Client: The target is a glutaredoxin family protein from a Thermoleophilia bacterium: MPESPLLTVYTAHNCSLCDDVREVLEPLAPELSLRVEWVHIDGDPELEARWREQIPVGVLEGRRVFKYRVNEHQLRLRIARLRGNP

The starting minibinder is: DDLSELEILDILDAVQDELDPYFEAFRRALEASGDPDSPEVMREFKASKRRALELTGLSPSRRSLEVIAIEMDNNFPSEPSERVYERFRRML

The two are predicted to dock like this:
Amino acid sequence: MPESPLLTVYTAHNCSLCDDVREVLEPLAPELSLRVEWVHIDGDPELEARWREQIPVGVLEGRRVFKYRVNEHQLRLRIARLRGNP
Amino acid sequence: DDLSELEILDILDAVQDELDPYFEAFRRALEASGDPDSPEVMREFKASKRRALELTGLSPSRRSLEVIAIEMDNNFPSEPSERVYERFRRML
Repeated sequence: MPESPLLTVYTAHNCSLCDDVREVLEPLAPELSLRVEWVHIDGDPELEARWREQIPVGVLEGRRVFKYRVNEHQLRLRIARLRGNP
Repeated sequence: DDLSELEILDILDAVQDELDPYFEAFRRALEASGDPDSPEVMREFKASKRRALELTGLSPSRRSLEVIAIEMDNNFPSEPSERVYERFRRML
């Protein structure tokens, strides 16, 4: 677990931006050995209140690293650093 | 200073909570106007750029400003229009 970084993506139904992020991350995650946790906010009042206006939002090891759209180049840089250093 | 792209990103990430209101104000101004050349949109863009430089202490180098522009772009729900993006680059 500590060897594979975790990216948590808050998402929802009927979200075209969320679909776009999924399309970027699906091939990228196995390439980078990145664990992706998809958290659906639909129907959860606390998650809706917290995240609805921000989705899709990506949190990498506790830090937000994208909102709305993911930049593949910047994500690769962030993942490479996590794997290259203690 | 010749900071790497990753170093600039790390600095911006450290102040992201302080920057969010500025990036959101810029986004809302663009959505309401629909015109990237409007005085309100331009004012909010300049405010976002100024605040990012103030919080980070980064010099307004080409690289630092390009990384800031990408961070602002990531806060749009849709692709910024080519006109908006070219406007940002000319203001660098």

Every structure and outcome here is a computed prediction, with no lab measurement behind it.

The first trial is I68L, in the binder's third helix, where I68 has no steady target contact. Is the binder predicted to attach better?

Consultant: No, about as before. Leucine makes no lasting contact either. The starting design remains the parent sequence, the best so far, on which each mutation is made.

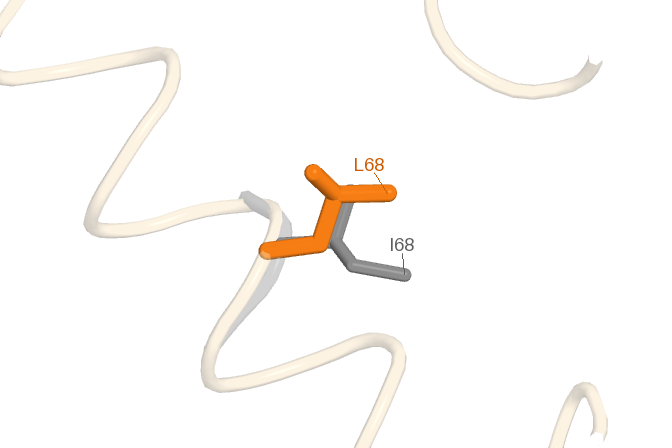
Binder mutation I68L, with the old side chain gray and the new one orange; target residues, blue in close-ups, are too distant to appear here. In every panel, a dashed line is a polar contact in that particular model; a bond that most other predictions lack is treated as absent in the text.

Client: Binder Q16, in the first helix, rests against target R64 and hydrogen-bonds to its backbone. Is Q16Y beneficial, detrimental or neutral?

Consultant: Neutral, by prediction. Tyrosine still lies against R64, which may help offset losing both the hydrogen bond and binder D20's salt bridge to that arginine.

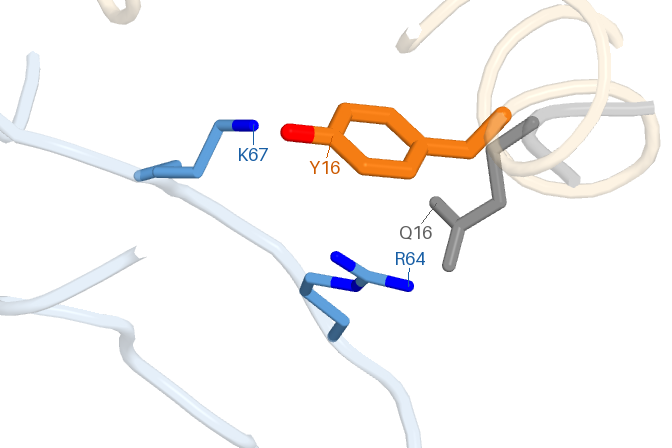
Q16Y with target R64 and K67.

Client: Binder I70, in the third helix, only grazes target N71 and Q74. Would swapping the parent sequence for I70T improve our hit?

Consultant: No, the predicted change is lateral. Threonine brushes the same residues, suggesting that this side chain contributes little.

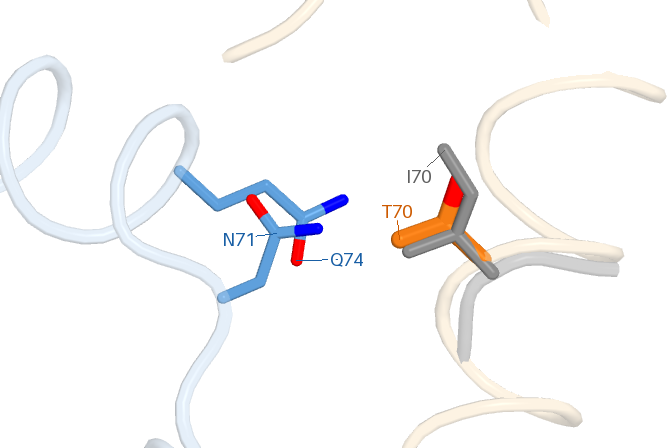
I70T with target N71 and Q74.

Client: Binder E5, in the first helix, hydrogen-bonds to target H73 and leans on L77. Would E5D leave binding unaffected?

Consultant: No, predicted binding drops. The complex cannot be placed reliably, so its new contacts are unknown. Aspartate keeps the charge but is one carbon shorter, so reach may be what matters.

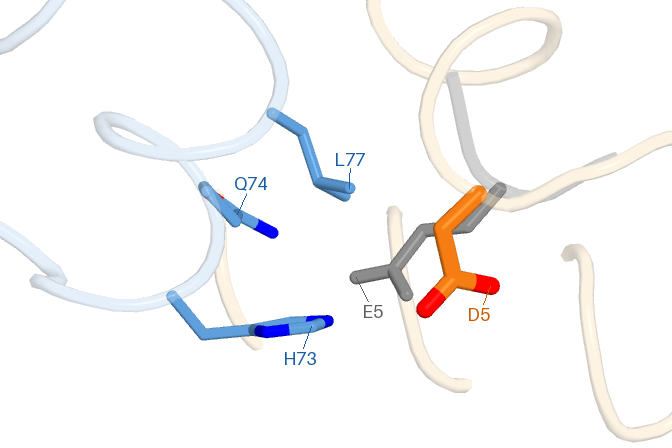
E5D with target H73, Q74 and L77.

Client: A turn along that helix, binder L9 sits against target Q74. Does the binder attach better after L9E?

Consultant: No, it is predicted to attach far less well, with no trustworthy arrangement to inspect. One possibility is that a charged group is costly here, where it would have to shed water against the target's helix.

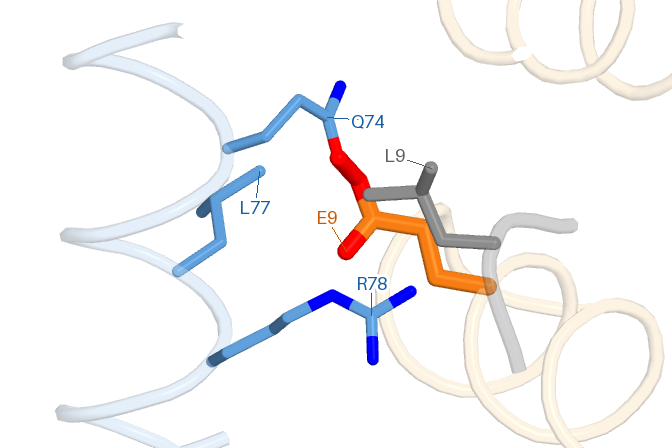
L9E with target Q74, L77 and R78.

Client: Binder E24, in the first helix, forms a salt bridge with target K67. Which label fits E24K: beneficial, detrimental or neutral?

Consultant: Neutral in the predictions. Lysine has no steady target contact, and binder E71 loses its bridge to target R78. New bridges from binder D10 and D17 to target R63 and R64, respectively, may compensate.

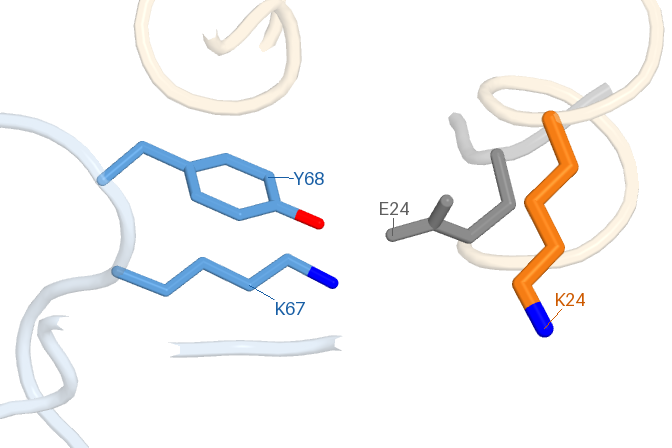
E24K with target K67 and Y68.

Client: E79, in a binder loop, makes a salt bridge to target R69. Would adopting E79Y improve our hit?

Consultant: No, it is computed to be a sideways move. Tyrosine only skims R69. The backbones of binder D73 and F76 lose their hydrogen bonds to that residue, but binder N74 gains a backbone-to-backbone one, so this region seems adaptable.

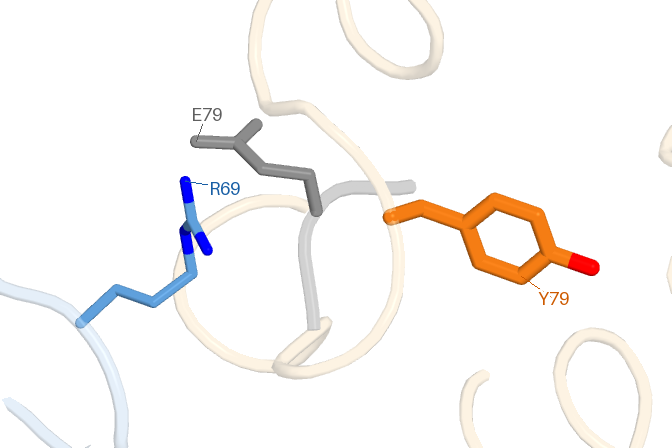
E79Y with target R69.

Client: Back at binder L9, which contacts target Q74, is it true that L9Y would leave binding unaffected?

Consultant: Yes, predicted binding is essentially unaffected. Tyrosine spreads over target Q74, L77 and R78, and binder D10 gains a salt bridge to target R63. Given the glutamate result, this position appears to tolerate bulk much better than negative charge.

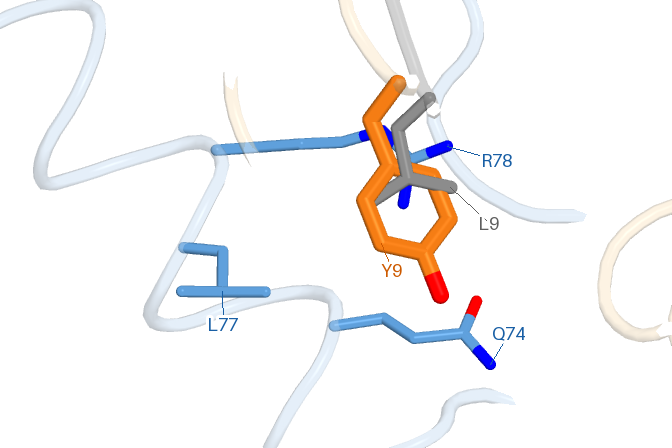
L9Y with target Q74, L77 and R78.

Client: Binder L6, in the first helix, nestles against target L77, R78 and R81. Does L6A make the binder attach better?

Consultant: Yes, it is predicted to attach better, and L6A joins the parent sequence. Alanine only lightly touches target L77, R81 and P86, while binder L9 now reaches L77 and binder D10 bridges to target R63. The smaller side chain may let its neighbours settle more comfortably. That bridge also appears in neutral trials, so it is unlikely to be the whole reason.

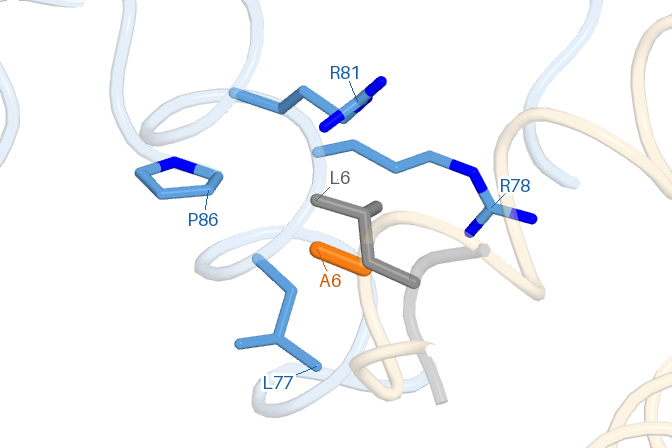
L6A with target L77, R78, R81 and P86.

Client: Binder D20, in the first helix, has a salt bridge to target R64. Is D20Y beneficial, detrimental or neutral?

Consultant: Detrimental, as modelled against the new parent sequence. Tyrosine rests on R64 without pairing with its charge, which probably accounts for the drop. Binder N75 also loses a hydrogen bond to target K67.

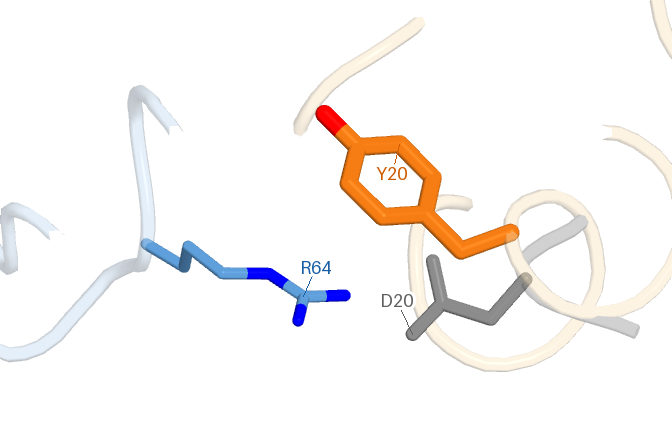
D20Y with target R64.

Client: In the same helix, binder D10 bridges to target R63 and R81 and also presses against R81. Would switching to D10Q improve our hit?

Consultant: No, it is a predicted setback. Glutamine scarcely meets R81. Binder D13 gains a backbone hydrogen bond to R63, while binder E71 loses its bridge to target R78. A neutral amide is likely a poor substitute for an acid between positively charged arginines.

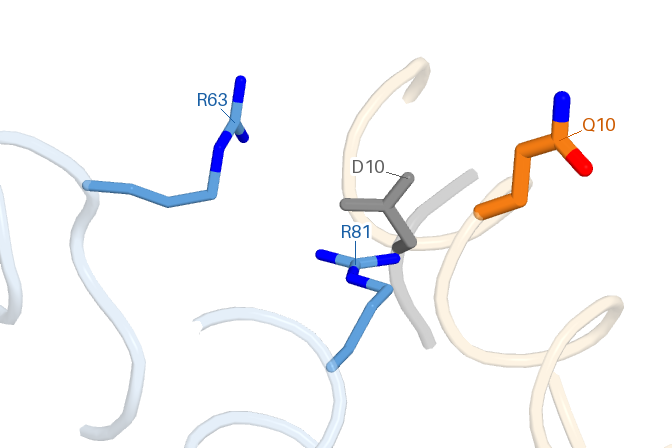
D10Q with target R63 and R81.

Client: Returning to binder D20 and its bridge to target R64, would D20S leave binding unaffected?

Consultant: No, binding is expected to drop. Serine hydrogen-bonds to R64, binder E7 gains packing and a salt bridge with target R81, and binder N75 loses its bond to target K67. Both replacements point to a need for charge at position 20, although Q16Y loses the same bridge without evident cost in the starting design.

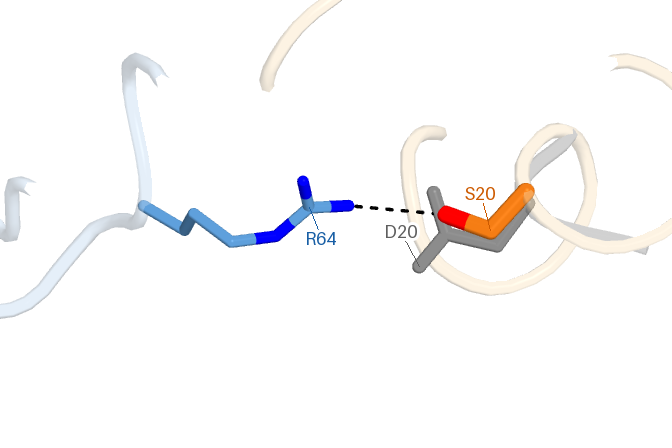
D20S with target R64.

Client: In the current parent sequence, binder I70 lies against target Q74. Does the binder attach better with I70Y?

Consultant: No, modelled attachment is about as before. Tyrosine makes only glancing contact with Q74. As with threonine, the position seems permissive.

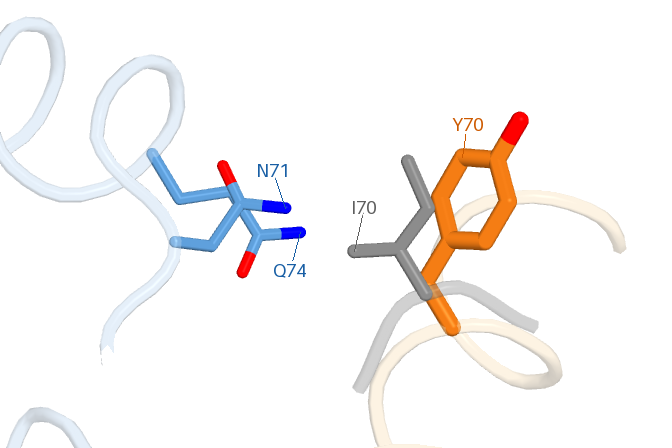
I70Y with target N71 and Q74.

Client: Binder V67, in the third helix, just brushes target Q74. How would you label V67I: beneficial, detrimental or neutral?

Consultant: Neutral, the predictions say. Isoleucine stays at the fringe of Q74. Binder N75 loses its bond to target K67 here too, which suggests that this loss alone does not explain the D20 results.

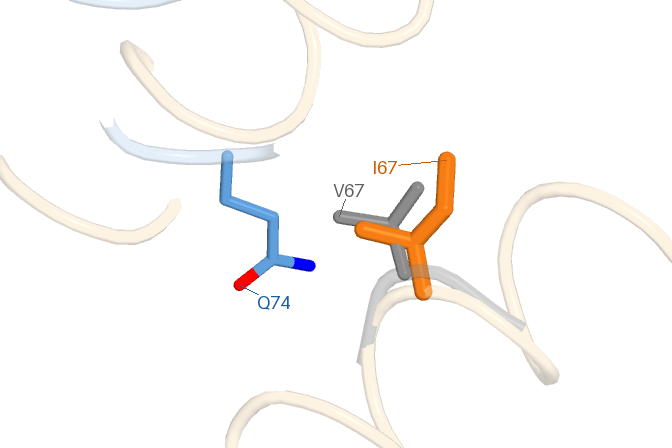
V67I with target Q74.

Client: Binder E24 pairs with target K67. Would replacing the parent sequence with the E24D variant improve our hit?

Consultant: No, it is a lateral change by prediction. The shorter acid keeps the salt bridge. Since lysine is also tolerated here, that bridge looks dispensable.

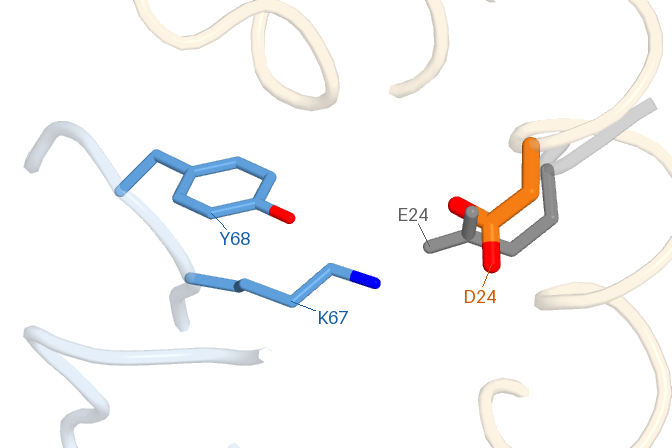
E24D with target K67 and Y68.

Client: Binder D73, in the third helix, holds target R69 through a salt bridge and a backbone hydrogen bond. Is it true that D73L would leave binding unaffected?

Consultant: No, predicted binding rises sharply, and D73L is carried forward. Leucine keeps the backbone bond and gives up the bridge. Binder E71 gains a hydrogen bond to target Q74, and binder E79 now lies against R69. Removing an acid may ease repulsion among nearby binder acids, and leucine generally suits a helix better than aspartate, but the contacts alone do not explain so large a gain.

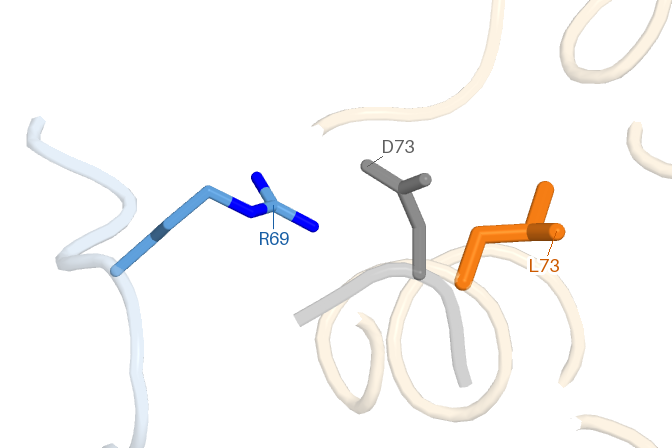
D73L with target R69.

Client: Which design comes out best overall?

Consultant: The one carrying L6A and D73L, which is predicted to be far better than the start and has a confidently modelled interface: DDLSEAEILDILDAVQDELDPYFEAFRRALEASGDPDSPEVMREFKASKRRALELTGLSPSRRSLEVIAIEMLNNFPSEPSERVYERFRRML

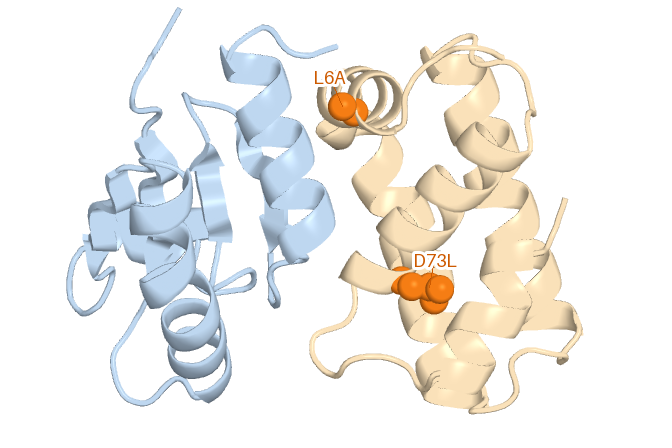
The final complex, with the target pale blue, the binder pale orange, and the side chains changed by L6A and D73L as orange spheres.

Client: What does this target want from a binder?

Consultant: The predictions favor an acidic first helix facing the target's arginines. Binder D10 pairs with target R63 and R81, and binder D20 with target R64. Along the target's helix, they favor glutamate's reach at binder position 5, a small alanine at 6, and an uncharged, bulky leucine or tyrosine at 9. Binder D13 and E71 bridge to target R78, though neither is mutated in these trials.

At the target's Y68 and R69 loop, the modelled grip comes from backbone hydrogen bonds made by binder L73 and F76, with packing from P77 and E79. Leucine is strongly favored over aspartate at 73, so not every available salt bridge is worth keeping. Binder positions 16, 24, 67, 68, 70 and 79 tolerate the mutations tried without benefiting from them. The predictions argue against shortening E5, putting an acid at 9, or removing the charge from D10 or D20.